Substitutions in a nanobody directed at a Chloroflexota hydroxylase

The nanobody covered a largely helical surface of a hydroxylase from Chloroflexota, where methionines and aromatic side chains lay among several glutamates, next to a short loop. All structures and effects on binding were computed predictions, not measurements.

Target sequence: MTNERSLDEKLLEEGADWIAEMVSEELGGFIPSELCDLVMQAELKIRTETGDLLMDHDSMAERIMEIFIADPEVPTQDGAVSAFIVREILHWEDEFRSMAGHPRRVRG

Starting nanobody sequence: EVQLVESGGGLVQPGRSLTLSCAASGFTINDYIMGWYRQAPGKQRELVAAIYRSKPFYADSVKGRFTISRDNAKNSIYLQMNSLRPEDTALYYCAASPHGSFDGYWGQGTQVTVSS

In silico complex, binder last:
Amino acid sequence: MTNERSLDEKLLEEGADWIAEMVSEELGGFIPSELCDLVMQAELKIRTETGDLLMDHDSMAERIMEIFIADPEVPTQDGAVSAFIVREILHWEDEFRSMAGHPRRVRG
Amino acid sequence: EVQLVESGGGLVQPGRSLTLSCAASGFTINDYIMGWYRQAPGKQRELVAAIYRSKPFYADSVKGRFTISRDNAKNSIYLQMNSLRPEDTALYYCAASPHGSFDGYWGQGTQVTVSS
Repeated sequence: MTNERSLDEKLLEEGADWIAEMVSEELGGFIPSELCDLVMQAELKIRTETGDLLMDHDSMAERIMEIFIADPEVPTQDGAVSAFIVREILHWEDEFRSMAGHPRRVRG
Repeated sequence: EVQLVESGGGLVQPGRSLTLSCAASGFTINDYIMGWYRQAPGKQRELVAAIYRSKPFYADSVKGRFTISRDNAKNSIYLQMNSLRPEDTALYYCAASPHGSFDGYWGQGTQVTVSS
């Protein structure tokens, strides 16, 4: 039986640039794919550590922002990286997963 | 009233090219995520390429060989398939998904067969 643990890593690599383009276009600004990578890696870590694979986007964004605020390399203080932006990235990640045939179910 | 109609499939030899077309009616494609999917016998349907506004996405297996495009005036999308391989053999579907909606539209499919 094939182990599917690397699927999330493959989806992240395959979709990150496109997700960044979609968020950028929707917000009318520039969102680098590196930020999308950071968000999706933090999300994977949070789901793994909590065991909550169904965590809703609002809760996930809050936890990701707690990680980012503690990281001096992420510019959170002037609003360049905000919970709103993180939530948009999570939304487009789910759109990409659905397009790719690997939808994720999240609470509400 | 909503329809997506694919055309352009056929039987071709490896290394050849095909262009698939998808004409939409009953809605305008402008604000939809438009996509090409394929399903080979016994396999799950997979995303091949998608386009939202002017931004394309390609599955790794087709990058550099396939090109998706849209023509809003003709309410259509296209898939240019170059350097075709036997593993590209599949039923190819056009799909449309409105952003922010859980419902989508699907065509009936057009068969592409790549064989010697």

Numbering ran sequentially along each chain, without an antibody scheme. In the starting design, which served as the first lead, binder residues Tyr37, Leu47 and Ala50 gathered around target Met99. CDR2 lay against target Trp18, Met22 and Glu25, while CDR3 reached His91 and Trp92.

1. Tyr52 to Arg replaced a CDR2 ring that rested on target Met22 and Trp92. Under this substitution, predicted binding was better, and the variant became the current lead. Arg52 kept the Met22 contact and formed a salt bridge with target Glu25, suggesting that a long cationic side chain suited this boundary between nonpolar and acidic surface.

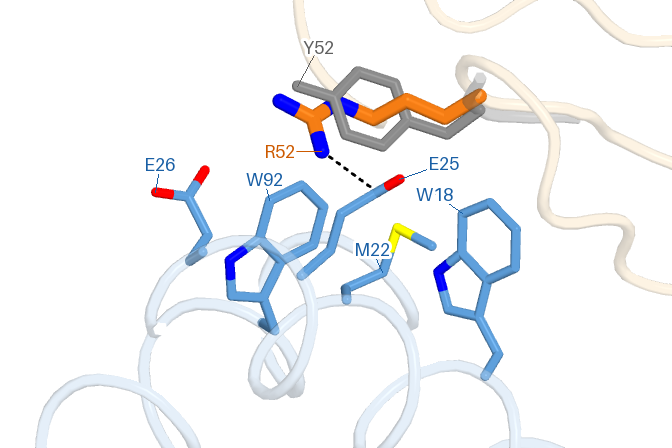
Tyr52 to Arg, with the old side chain gray, the new one orange, and target residues including Met22, Glu25 and Trp92 blue. Dashes in these pictures mark polar contacts in a single prediction; the text goes by what most predictions agree on, which may be fewer bonds.

2. Lys55 to Gly and Phe57 to Tyr were combined in CDR2. The lysine had grazed target Trp18, Glu21, Met22 and Glu25, and the phenylalanine had lain against Trp18, Phe96 and Met99. After these substitutions, the binder was predicted to hold on far more loosely than the current lead. No reliable pose emerged, so contacts could not explain the loss.

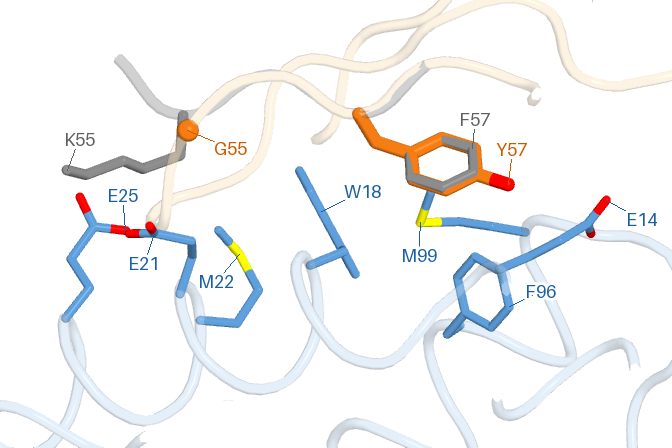
Lys55 to Gly and Phe57 to Tyr, laid onto the earlier pose near target Trp18, Met22 and Phe96.

3. Ser97 to Lys and Gly104 to Phe altered CDR3 residues that had no steady target contact. So edited, the binder was expected to bind far more strongly, and both substitutions were carried forward. Lys97 formed a salt bridge with target Glu95, and both new side chains met Ser98. Elsewhere, binder Ile33 reached target Met99, Arg53 paired with target Glu26, and Lys55 made a backbone hydrogen bond with target Trp18. The whole interface may have settled, although neither substitution could be credited alone.

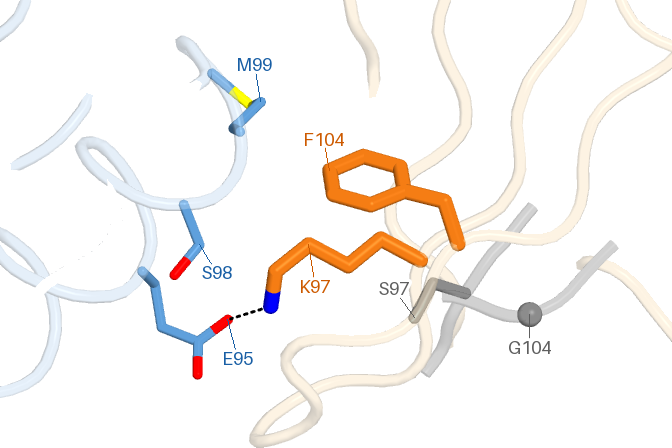
Ser97 to Lys and Gly104 to Phe beside target Glu95, Ser98 and Met99.

4. Lys97 to Glu reversed the charge of the residue that paired with target Glu95 and touched Ser98. Modelled binding was worse than for the current lead. Glu97 sat close to Glu95, and the contacts of binder His99 and Phe102 shifted. Replacing attraction with repulsion was the likely cause.

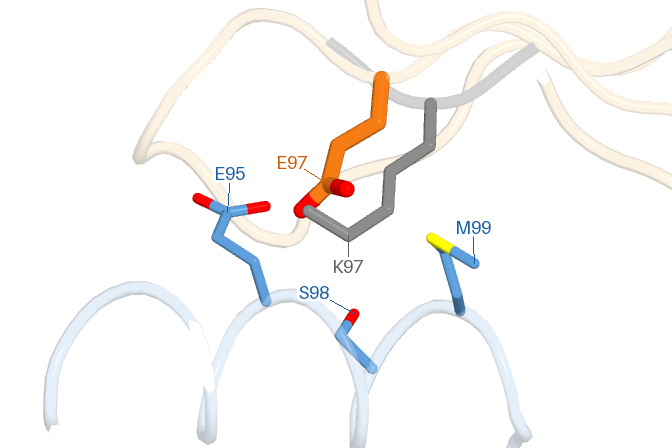
Lys97 to Glu beside target Glu95 and Ser98.

5. Arg53 to Tyr and Phe104 to Trp changed a CDR2 residue bridging target Glu25 and Glu26 and a CDR3 ring touching Ser98. The computed hold was far looser than the current lead's. Tyr53 merely rested against Glu25, while Trp104 hydrogen-bonded to Ser98 and touched target Met99. The lost salt bridges offered a plausible reason, though the substitutions were not separated.

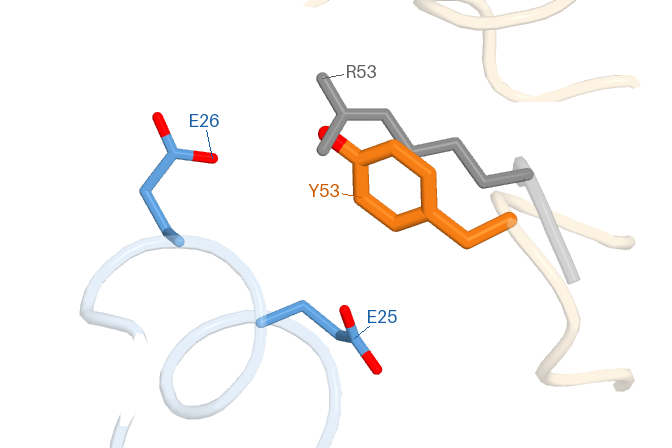
Arg53 to Tyr beside target Glu25 and Glu26.

6. Lys97 to His and Phe104 to Met replaced the partner of target Glu95 and the ring on target Ser98. This variant was predicted to bind far less strongly than the current lead. His97 made a hydrogen bond to Glu95, and Met104 found no stable contact. Histidine, shorter and mostly neutral, probably stood in poorly for lysine, but Met104 may have contributed.

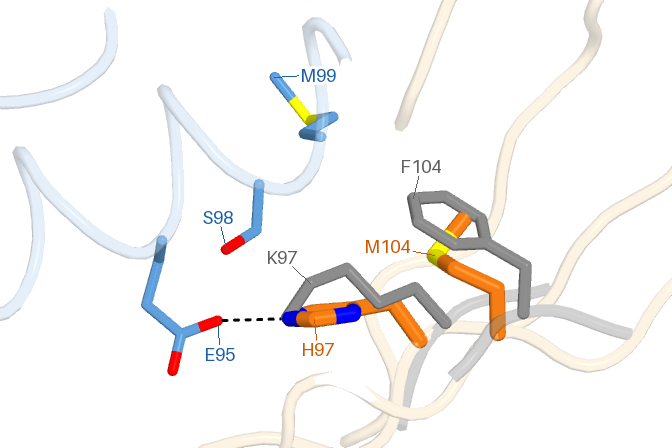
Lys97 to His and Phe104 to Met near target Glu95 and Ser98.

7. Lys55 to Gly was paired with Phe102 to Lys. Lys55 had made a backbone hydrogen bond with target Trp18 and touched Glu21 and Met22, while Phe102 in CDR3 had covered target loop residues Pro103, Arg104 and Arg105. Under these substitutions, predicted binding was far worse, and the binder could not be placed with confidence. A more flexible CDR2, or a positive charge facing the arginines, might have been responsible.

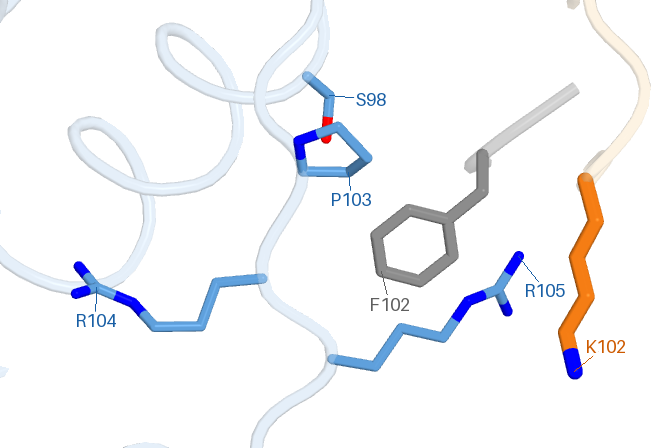
Phe102 to Lys, laid onto the earlier pose beside target Pro103, Arg104 and Arg105.

8. Lys55 to His and His99 to Glu changed the CDR2 residue on target Trp18, Glu21 and Met22 and a CDR3 residue on target His91, Trp92 and Glu95. Afterwards, the modelled binder held on more tightly, and it became the current lead. His55 kept the lysine's contacts and added a hydrogen bond to target Glu25. Glu99 still hydrogen-bonded to His91 and lay against Trp92, but left Glu95. The added bond may have helped, although neither change was tested alone.

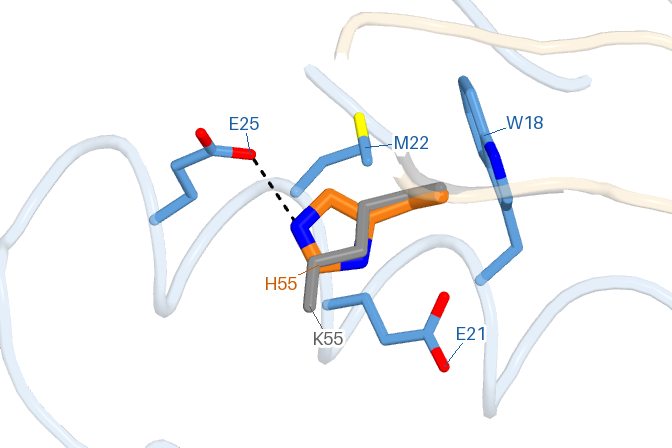
Lys55 to His among target Trp18, Glu21, Met22 and Glu25.

9. Phe102 to Asn removed the ring lying across target Pro103, Arg104 and Arg105. The variant was expected to bind about as strongly as the current lead and was not kept. Asn102 retained Pro103 and hydrogen-bonded to target Ser98, while binder Glu99 lost target His91. The new polar contact perhaps offset the lost packing.

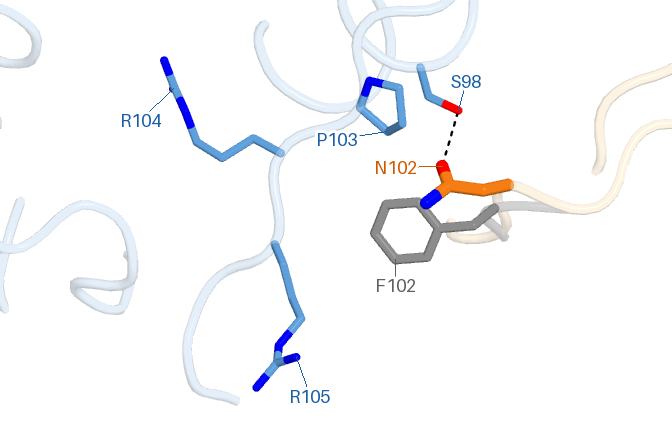
Phe102 to Asn near target Ser98, Pro103, Arg104 and Arg105.

10. Arg52 to Trp replaced a residue that by now paired with target Glu26 and rested on Met22 and Trp92. Under this substitution, computed binding was worse. Trp52 preserved both packing contacts but not the salt bridge. As in variant 1, positive charge appeared to serve this site better than an aromatic ring.

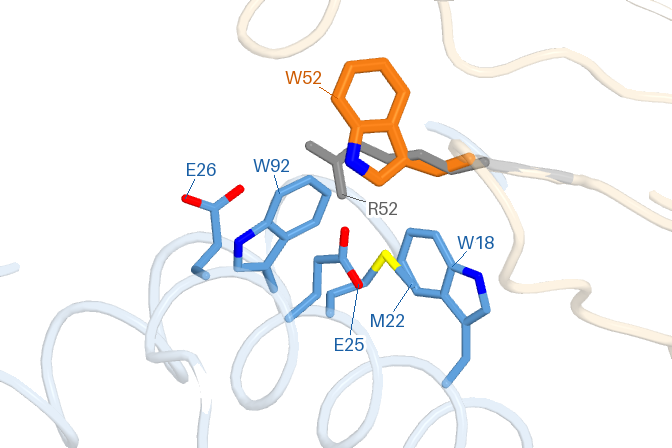
Arg52 to Trp near target Met22, Glu26 and Trp92.

11. Glu99 to Asp shortened the side chain that hydrogen-bonded to target His91 and touched Trp92. The binder was predicted to hold on about as tightly as the current lead, which was retained. Asp99 lost those contacts and sat near the like charge of target Glu95, implying that Glu99's contacts contributed little.

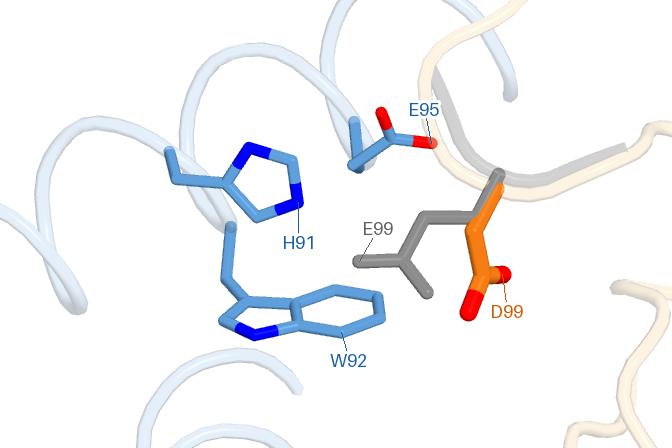
Glu99 to Asp beside target His91, Trp92 and Glu95.

12. Arg52 to Asp came with Gly100 to Glu in CDR3. The arginine had engaged target Met22, Glu26 and Trp92, and the glycine had made a backbone hydrogen bond with Glu95. So edited, the binder was expected to bind far less strongly. Asp52 kept only Met22, whereas Glu100 preserved the backbone bond and touched target His91. Losing a salt bridge while adding acids against an acidic surface probably explained the decline.

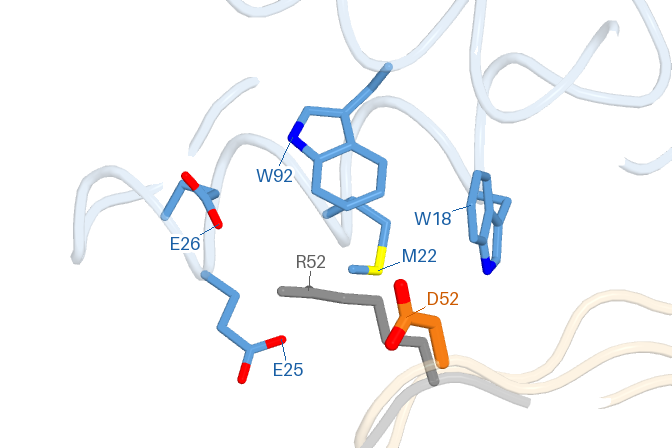
Arg52 to Asp near target Met22, Glu25, Glu26 and Trp92.

13. Phe57 to Tyr and Phe104 to Asn changed one ring seated on target Glu14, Trp18, Phe96 and Met99 and another that now only brushed Ser98 and Met99. Predicted binding was essentially unaffected, and the current lead stood. Tyr57 kept all but Glu14, and Asn104 made no lasting contact. In hindsight, this pointed tentatively to Gly55 for the loss in variant 2 and to Lys97 for the gain in variant 3.

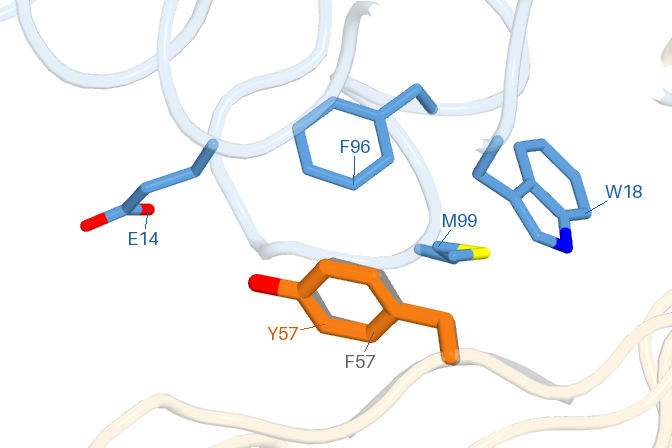
Phe57 to Tyr among target Glu14, Trp18, Phe96 and Met99.

14. Lys97 to Ser and Glu99 to Arg replaced the partners of target Glu95 and His91, respectively. After these substitutions, the modelled hold was far looser than the current lead's. Ser97 made no steady contact, Arg99 paired with target Glu88 and touched Trp92, and binder Phe102 slipped off target Pro103 and Arg104. The new salt bridge apparently could not make up for the one lost.

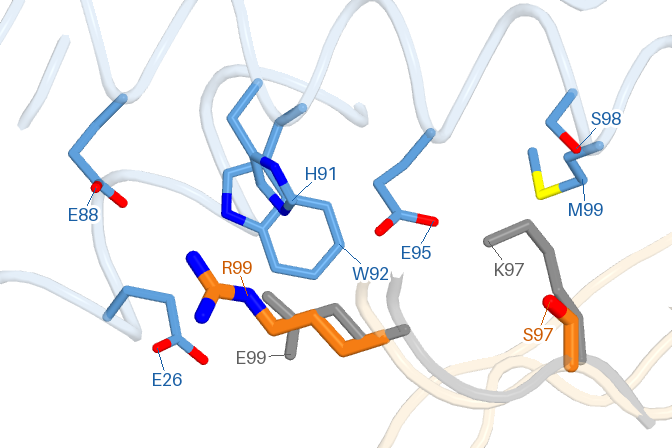
Lys97 to Ser and Glu99 to Arg near target Glu88, His91, Trp92 and Glu95.

15. His55 to Gly and Lys97 to Arg altered the residue on target Trp18, Glu21, Met22 and Glu25 and the one on Glu95 and Ser98. The variant was predicted to bind far less strongly and yielded no trustworthy pose. Since arginine preserved the charge and the earlier Gly55 variants had fared similarly, glycine was the likelier cause, though it was never isolated.

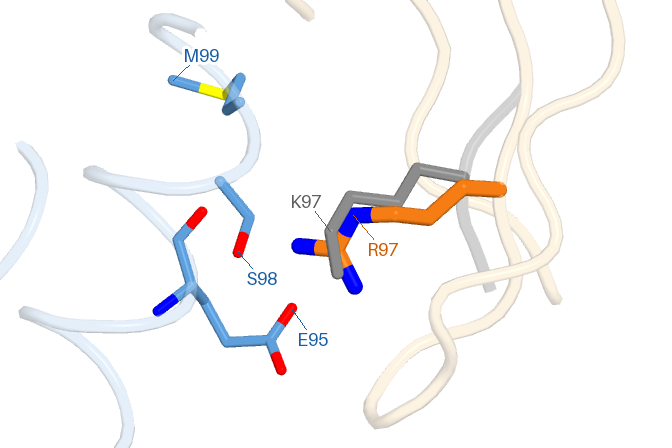
Lys97 to Arg, laid onto the earlier pose beside target Glu95 and Ser98.

16. Phe57 to Asn and Lys97 to Leu replaced the ring on target Glu14, Trp18, Phe96 and Met99 and the charge facing Glu95. Under this pair, computed binding was far worse, and the binder's placement was uncertain. Loss of aromatic packing, of the salt bridge, or of both could have accounted for it.

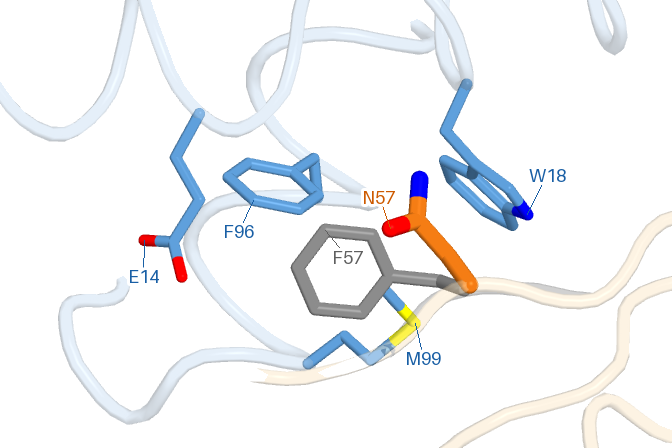
Phe57 to Asn, laid onto the earlier pose near target Trp18, Phe96 and Met99.

17. Phe57 to Leu and Glu99 to Arg changed that same ring and the residue on target His91 and Trp92. The binder was expected to hold on far more loosely than the current lead. Leu57 reached only target Trp18 and Phe96, and binder Leu47 lost target Met99 and Ala100. Arg99 gained salt bridges with target Glu26 and Glu88. Leucine may have underfilled the hydrophobic patch, but Arg99, also present in variant 14, could have shared responsibility.

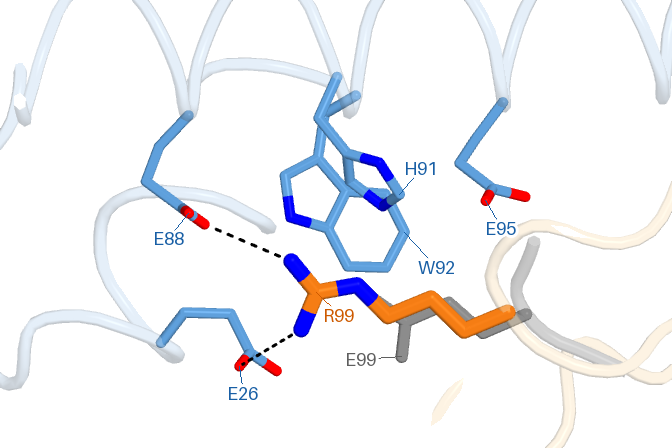
Glu99 to Arg near target Glu26, Glu88, His91 and Trp92.

Variant 8 ranked best overall, with a confidently modelled interface and far better predicted binding than the start. It carried Tyr52 to Arg, Lys55 to His, Ser97 to Lys, His99 to Glu and Gly104 to Phe.

Final sequence: EVQLVESGGGLVQPGRSLTLSCAASGFTINDYIMGWYRQAPGKQRELVAAIRRSHPFYADSVKGRFTISRDNAKNSIYLQMNSLRPEDTALYYCAAKPEGSFDFYWGQGTQVTVSS

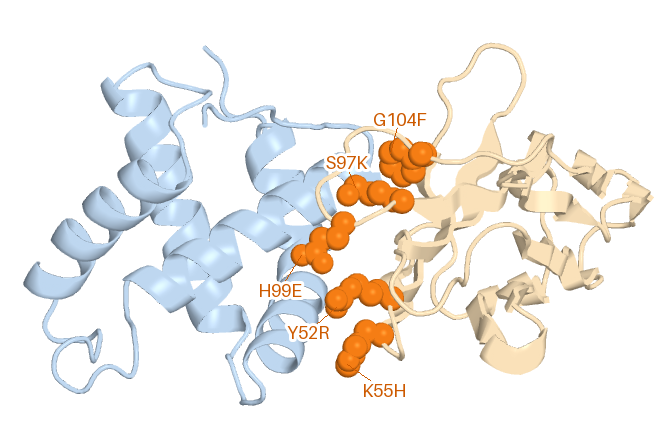
The final complex, with the target pale blue, the binder pale orange, and side chains that differ from the start as orange spheres.

Overall, the predictions favored a hydrophobic center flanked by positive charges. At the center, binder Ile33, Tyr37, Leu47 and Ala50, none of them varied, surrounded target Met99, and an aromatic Phe or Tyr at binder position 57 covered target Trp18 and Phe96. On the flanks, binder Arg52 and Arg53 faced target Glu25 and Glu26, and Lys97 faced target Glu95, with single substitutions supporting the charges at 52 and 97. Position 55 was best served by a side chain able to pack and hydrogen-bond, such as histidine. The binder tolerated Asp at 99 and Asn at 102 or 104. The predictions disfavored acids at 52 or 97 and aromatics at 52. On the weaker evidence of paired substitutions, they also disfavored glycine at 55, nonaromatic residues at 57, uncharged residues at 53 or 97, and added positive charge at 99 or 102.